# Mutating a minibinder against a Bacteroidales DNA-binding protein

Target, a DNA-binding protein from Bacteroidales: MPFWKKMYNKKSKVYYPRAVVQGKPVETETIAKDLAKISTVSNSDVQAVLGDIAGVMHTRMSQGKSVHIKGLGYFRYTLESKGVETLDEFNFERQVKAVRVEFLPERERLSGSKSYTRALVDSDELEWIEVQGALLDEEEKV

Starting minibinder: NFLELLNLLGEEFQKNRKEMLSKFGLSDDDDDDYDYDDDDDDENKMSFEELKEFFSELGDKAGDKIKDFLQ

This is the structural model for those sequences.
Amino acid sequence: MPFWKKMYNKKSKVYYPRAVVQGKPVETETIAKDLAKISTVSNSDVQAVLGDIAGVMHTRMSQGKSVHIKGLGYFRYTLESKGVETLDEFNFERQVKAVRVEFLPERERLSGSKSYTRALVDSDELEWIEVQGALLDEEEKV
Amino acid sequence: NFLELLNLLGEEFQKNRKEMLSKFGLSDDDDDDYDYDDDDDDENKMSFEELKEFFSELGDKAGDKIKDFLQ
């Protein structure tokens, strides 16, 4: 089940919901296995298989996961919403207008991407920062 | 074979990166400006229907190469 948390935008001075991605991205091999479970491929079914890719990604993103497709990048669901000026006005169901797919394209190795330059050796010296899912909830009003 | 298909789509995207990003209104800039109150709700976003179109367009660019991986 996907998670969300209350956020505050300092520039627009509104509260809004933001989707929370849970855990490590679903990797390309897992998407390939999901496709294998649902697809029967023939020479005439290329467009059906391409649509099935989006379908298996939908299943994983609907669970609150991001998806990594090698060479493409990362995909996840995000919320399009209307902000409110006070927490008393906050209402998830009224504020959420749509669910969108956010795509973070990854770069070729030659584009000087830090992640690609270090992908072959990056298991070591990166300082991993735990992402603390600090939920702003009603109990912590001040 | 599906893993090879997905790898092919990634390769076709990189070959056609500028065209694909432009067609779908996507930014390829990963310079995170440190603007802490920038919520990221409008950039690099597609509807699910646009996601399907994105893969369909990659398939068109791959052409007949896709069939070699789907056998």

All structures and changes in binding described here are computed predictions, not measurements.

Step 1. The binder's Asp29 goes to Arg and Asp39 to Tyr, both loop residues with no steady target contact. Predicted affinity increases, and this becomes the best design so far. Tyr39 packs against target Asn9, Ser12, Val14, Tyr16, Lys82 and Gly83 and hydrogen-bonds to the Gly83 backbone, while Arg29 only grazes target Pro105. The ring's new surface probably matters most, though neither mutation is tested alone.

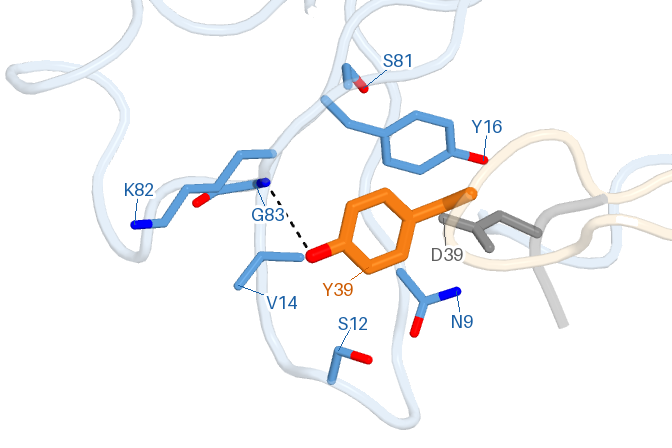
Asp39 to Tyr near target Asn9, Val14, Tyr16 and Gly83, with the old side chain gray, the new one orange and target residues blue. Dashes in these pictures mark polar contacts in a single prediction; the text counts only contacts that most of the models share.

Step 2. Phe13 to Asn in helix 1 comes with Glu50 to Arg, Phe54 to Tyr and Phe55 to His in helix 2. Glu50 has no steady contact, but the phenylalanines share target Leu72 and between them cover Ile53, Met57, Phe103 and Pro105. The variant ranks far lower, with no reliable pose. Polar groups probably suit this greasy surface poorly.

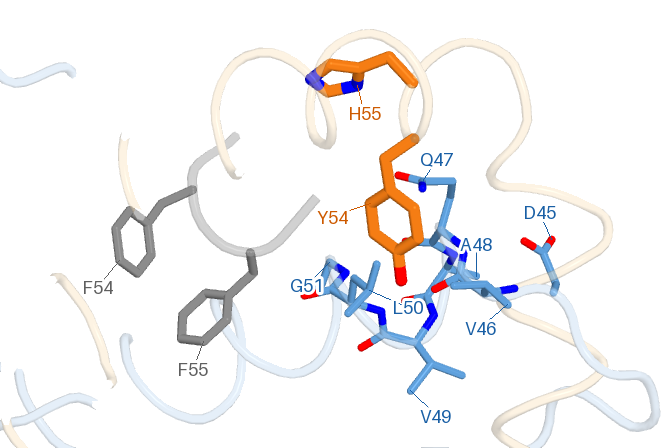
Phe55 to His and Phe54 to Tyr, overlaid on the earlier pose, with target Val46, Val49 and Leu50.

Step 3. Leu6 goes to Asn and loop residue Asp28 to Asn. Leu6, in helix 1, sits against target Thr28, Ile31, Ala32, Leu35 and Ile53; Asp28 has no lasting partner. Predicted affinity decreases sharply, and the model cannot place the binder with confidence. An amide among those mostly nonpolar side chains is the likelier cause.

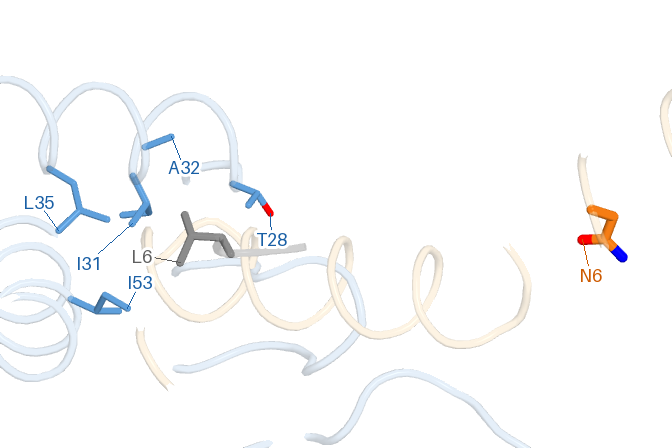
Leu6 to Asn, overlaid on the earlier pose, with target Ile31, Leu35 and Ile53.

Step 4. The mutations are Leu3 to Met, Asn7 to Tyr, Phe48 to Asp and Ile66 to Phe. On the target, Leu3 contacts Thr28 and Glu29, Asn7 brushes Thr28 and Lys70, Phe48 lies on Ala54 and His58, and Ile66 in helix 3 meets Val46 and Leu50. By the model, this variant is far less likely to bind, and its pose is uncertain. Replacing the Phe48 ring with a charge could be costly, as could crowding at position 66.

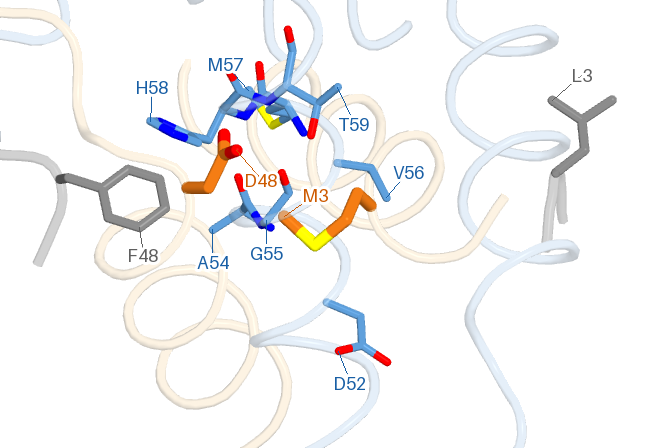
Phe48 to Asp and Leu3 to Met, overlaid on the earlier pose, with target Ala54, Met57 and His58.

Step 5. Phe24 goes to Ser at the end of helix 1, and Lys67 to Pro in helix 3. Phe24 has no steady target contact, and Lys67 just reaches target Val46. The pair is expected to reduce affinity greatly and yields no dependable pose. Contacts explain little here; proline may disrupt the helix, or Phe24 may support the binder's own fold.

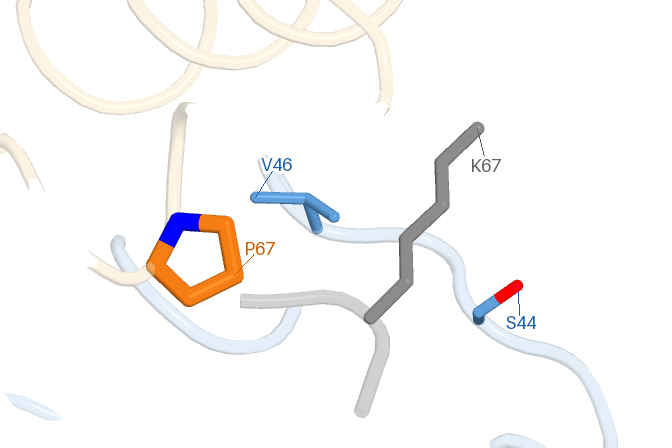
Lys67 to Pro, overlaid on the earlier pose, with target Ser44 and Val46.

Step 6. Gly10 goes to Ala in helix 1 and Asp30 to Gly in the loop. Gly10 skims target Lys70, Gly71 and Leu72, while Asp30 forms a salt bridge with target Arg107. The variant ranks about the same and is not kept. Ala10 packs on target Gly71, but the salt bridge goes, as does binder Leu58's contact with target Leu72. The effects may be small or may cancel.

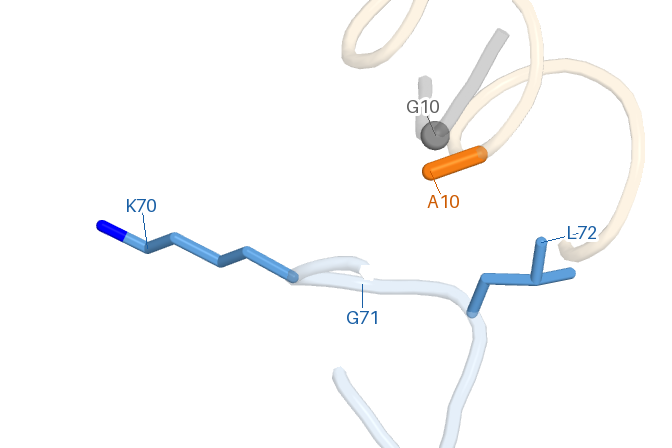
Gly10 to Ala beside target Lys70, Gly71 and Leu72.

Step 7. This step combines Gly25 to Tyr, Asp42 to Asn, Phe48 to Ser and Phe55 to Trp. Gly25 has no steady contact, Asp42 pairs with target Arg100, and the helix 2 rings cover target Ile53, Ala54, Met57, His58 and Leu72. Predicted affinity decreases steeply, leaving the pose unresolved. Losing a charge pair, losing one ring and enlarging another could each contribute.

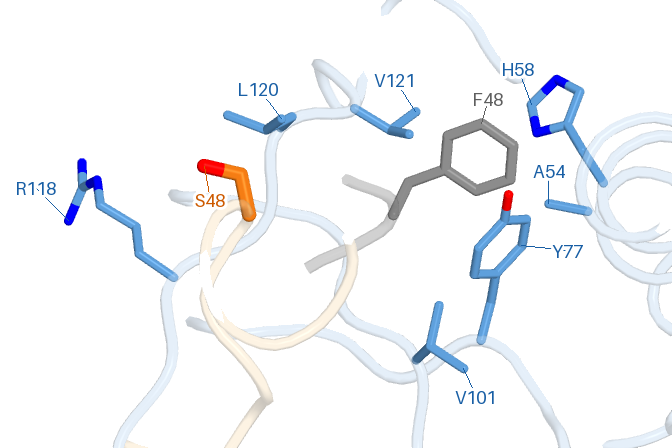
Phe48 to Ser, overlaid on the earlier pose, with target Ala54, His58 and Val101.

Step 8. Helix 1 takes Leu6 to Ile, Leu9 to Phe and Phe13 to Ala, and the loop takes Asp37 to Ser. Leu6 occupies the target patch around Ile31, Leu9 meets target Leu50, and Phe13 covers target Leu72, Phe103 and Pro105. Asp37 lightly touches target Asn9, Tyr16 and Arg18. The design ranks much lower, without a trustworthy pose. The helix 1 replacements are all nonpolar, suggesting that shape matters as well as hydrophobicity.

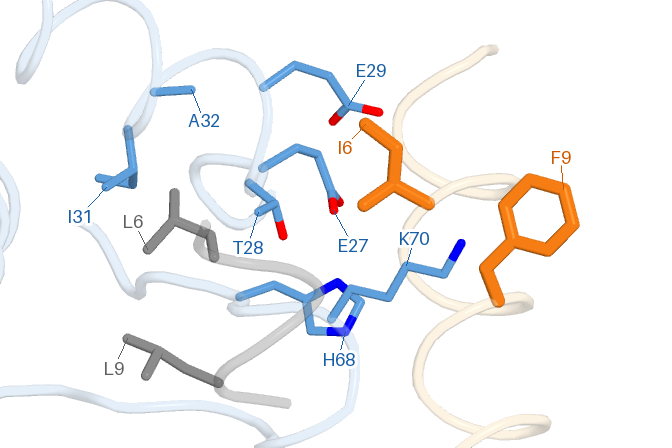
Leu6 to Ile and Leu9 to Phe, overlaid on the earlier pose, with target Thr28, Ile31 and Ala32.

Step 9. Leu3 goes to Trp, Lys18 to Arg, Asp30 to Asn and Gly59 to Pro. Leu3 rests on target Thr28 and Glu29, Lys18 has no steady partner, Asp30 pairs with target Arg107, and Gly59 in helix 2 grazes target Leu50. The model finds binding far less likely and settles on no clear pose. Step 6 tolerates losing the salt bridge, so the helix proline and bulky tryptophan are stronger suspects.

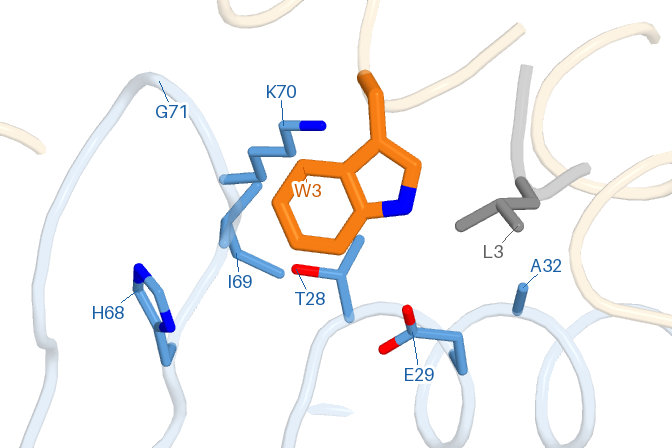
Leu3 to Trp, overlaid on the earlier pose, with target Thr28, Glu29 and Ala32.

Step 10. In the loop, Arg29 goes back to Asp and Met46 goes to Phe. Arg29 only brushes target Pro105, whereas Met46 packs on target Phe103 and makes a backbone hydrogen bond with Val101. Predicted affinity decreases greatly, and the pose becomes unreliable. The starting design docks with Asp29, so a rigid ring fitting poorly in place of flexible Met46 seems the better explanation.

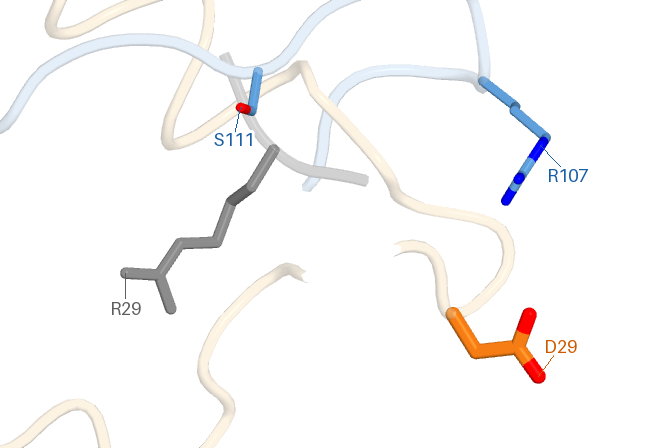
Arg29 to Asp, overlaid on the earlier pose, with target Arg107 and Ser111.

Step 11. The mutations are Phe24 to Tyr, Tyr36 to Glu, Asp38 to Ser and Lys45 to Leu. Phe24 has no steady contact. In the loop, Tyr36 grazes target Arg18 and Glu140, Asp38 forms a salt bridge with Arg18, and Lys45 lies across target Thr78, Arg100 and Glu102. The variant ranks lower. The backbone of Glu36 gains a hydrogen bond to target Arg18, but Ser38 loses the salt bridge and Leu45 no longer packs on Thr78. Binder Leu51 also loses target Val101, and these losses may outweigh the gains.

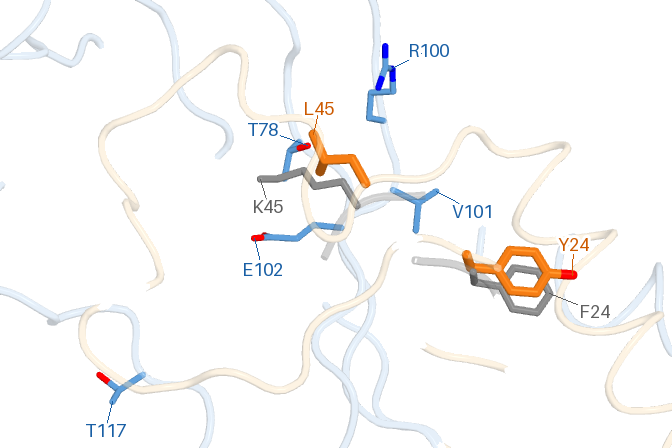
Lys45 to Leu and Phe24 to Tyr, with target Thr78, Arg100 and Glu102.

Step 12. Leu3 goes to Ala, Asn7 to Gln, Asp35 to Tyr and Asp37 to Tyr. Leu3 packs on target Thr28 and Glu29, Asn7 and Asp37 make only glancing contacts, and Asp35 makes no steady one. Predicted affinity is essentially unchanged, so the mutations are dropped. Ala3 and Tyr37 just reach target Ala32 and Asn9 respectively, while Gln7 and Tyr35 find no partner. Leu3 appears dispensable, and rings with little to lie on seem to add little.

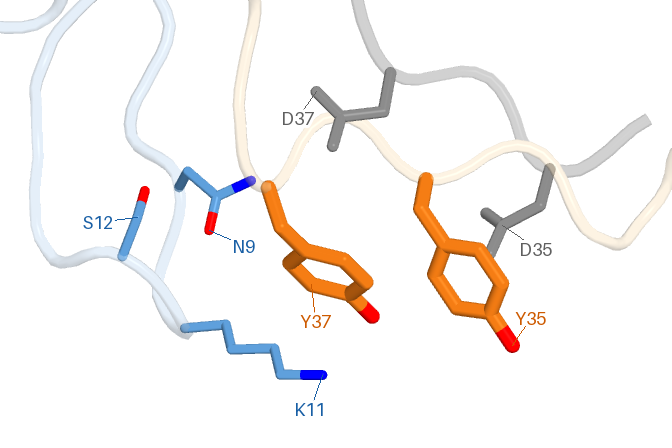
Asp37 to Tyr and Asp35 to Tyr, with the old binder overlaid on the new pose, near target Asn9, Lys11 and Ser12.

Step 13. Leu6 goes to Ala and Leu26 to Val. Leu6 contacts the target patch that includes Ile31, Leu35 and Ile53, and Leu26 reaches from the loop to target Phe103. These mutations are expected to reduce affinity severely, and no convincing pose emerges. Both shorten a side chain, probably leaving gaps in the hydrophobic packing.

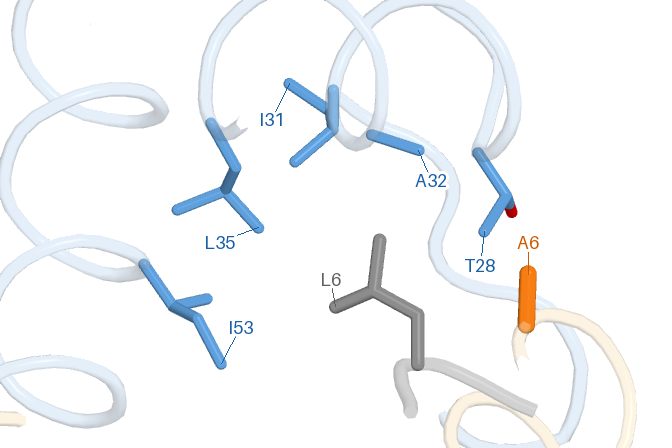
Leu6 to Ala, overlaid on the earlier pose, with target Ile31, Leu35 and Ile53.

Step 14. The loop takes Asp30 to Gly, Asp31 to Tyr and Asp35 to Tyr, and helix 2 takes Asp60 to Asn. Asp30 pairs with target Arg107, Asp31 skims target Leu104 and Pro105, Asp35 has no steady contact, and Asp60 grazes target Gln47. Predicted affinity increases, making this the best design so far. Tyr31 packs on target Tyr74 and forms a backbone hydrogen bond with Pro105, while Tyr35 lies on target Arg76 and Leu104. Gly30 and Asn60 make only light contact, and binder Asp32 and Asp33 now pair with target Arg107. Aromatic packing on the target's strands plausibly explains the gain. Since Tyr35 finds no partner in step 12, its placement probably depends on the accompanying mutations.

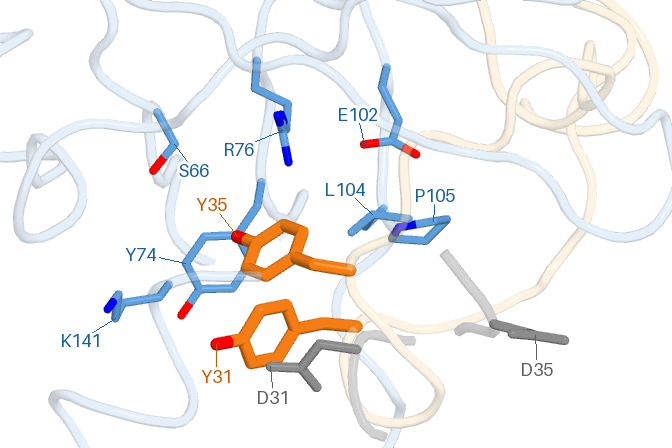
Asp31 to Tyr and Asp35 to Tyr, with target Tyr74, Arg76, Leu104 and Pro105.

Step 15. Phe13 goes to Asn, Lys45 to His, Phe55 to Val and Leu70 to Tyr. The phenylalanines pack around target Leu72, Lys45 forms a salt bridge with target Glu102, and Leu70, near the binder's end, contacts target Val46 and Val49. The variant ranks far below the step 14 design and has no well-defined pose. Removing both rings likely weakens the hydrophobic center, though the other mutations may contribute.

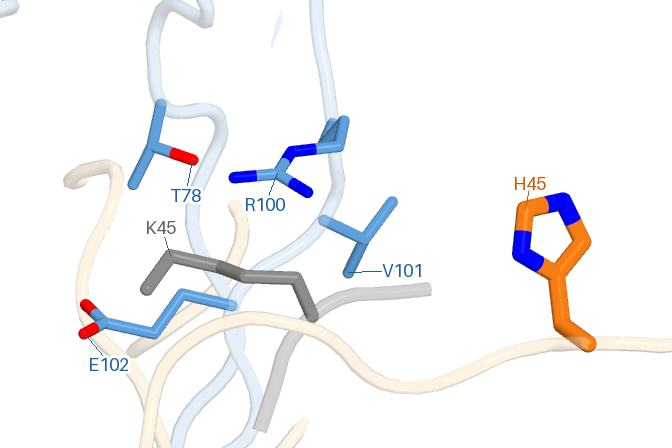
Lys45 to His, overlaid on the earlier pose, with target Thr78, Arg100 and Glu102.

Step 16. The mutations are Asp33 to Val, Tyr39 to Trp, Lys52 to Phe and Phe55 to Leu. Asp33 pairs with target Arg107, and Tyr39 fills the site by target Val14, Tyr16 and Gly83. In helix 2, Lys52 touches target Ala54, and Phe55 covers target Ile53, Met57 and Leu72. By the model, binding is much less likely, and the pose is in doubt. Tryptophan may not fit the tyrosine's site, and leucine may underfill position 55, but the causes cannot be separated.

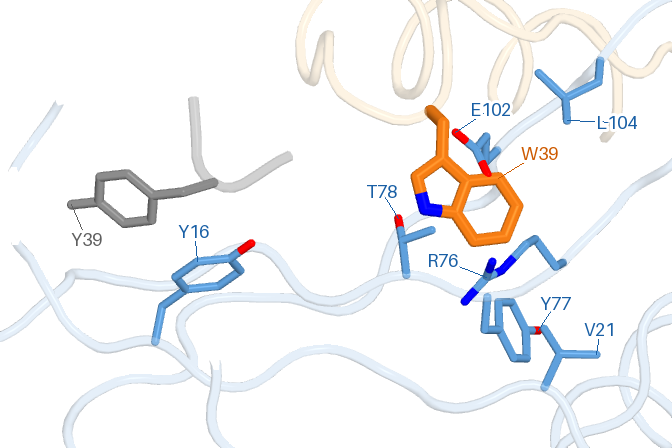
Tyr39 to Trp, overlaid on the earlier pose, with target Tyr16, Arg76 and Thr78.

Step 17. Helix 1 takes Leu3 to Ala and Gly10 to Ala. Leu3 packs on target Thr28 and Glu29, and Gly10 lies close to target Lys70, Gly71 and Leu72. The ranking barely moves, and the pair is not kept. Ala10 gains packing on target Gly71 and Leu72, but Ala3 makes only light contact, and binder Leu6 and Leu58 lose target Leu35 and Leu72 respectively. The gains and losses may balance.

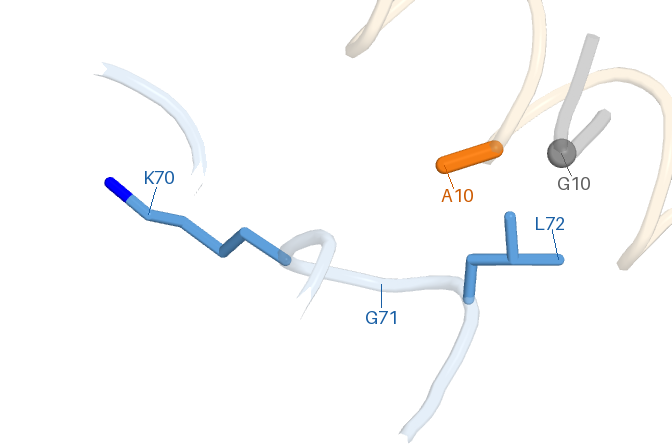
Gly10 to Ala against target Lys70, Gly71 and Leu72.

The best design overall comes from step 14: NFLELLNLLGEEFQKNRKEMLSKFGLSDRGYDDYYYDDYDDDENKMSFEELKEFFSELGNKAGDKIKDFLQ

It carries Asp29 to Arg, Asp30 to Gly, Asp31 to Tyr, Asp35 to Tyr, Asp39 to Tyr and Asp60 to Asn. It ranks far higher than the start, with a confidently predicted interface.

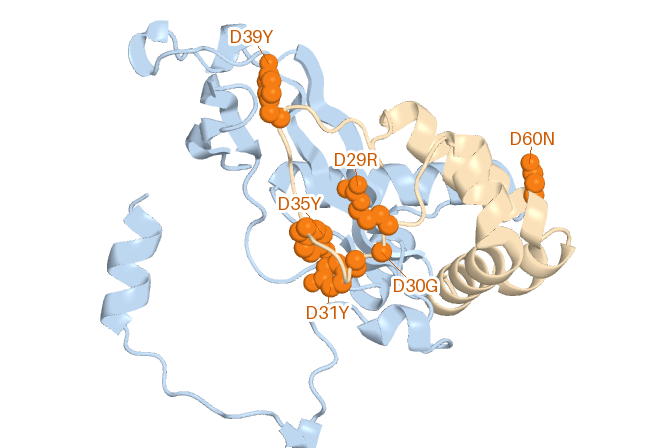
The final complex, with the target pale blue, the binder pale orange and side chains that differ from the start as orange spheres.

The predictions favor a closely fitted hydrophobic core. Binder Phe2 and Leu6 cover the target helix around Ala32 and Leu35, while Leu9, Ile66 and Leu70 cover the one bearing Val46 and Leu50. Phe13, Phe54 and Phe55 gather on target Leu72, Phe48 lies on Ala54 and His58, and Leu26 and Met46 meet Phe103. Every variant altering Leu6, Phe13, Phe48 or Phe55 ranks far lower, although always with other mutations present. Positions 3 and 10 tolerate alanine.

In the loop, the predictions favor tyrosines at 31, 35 and 39, where the target offers surface for a ring. The best design also keeps the backbone hydrogen bonds of Asn44 and Met46 to target Phe103 and Val101, aspartates facing target Arg100 and Arg107, and Lys45 beside target Glu102. They argue against polar or resized core side chains, prolines in the helices, and trading away several loop contacts at once.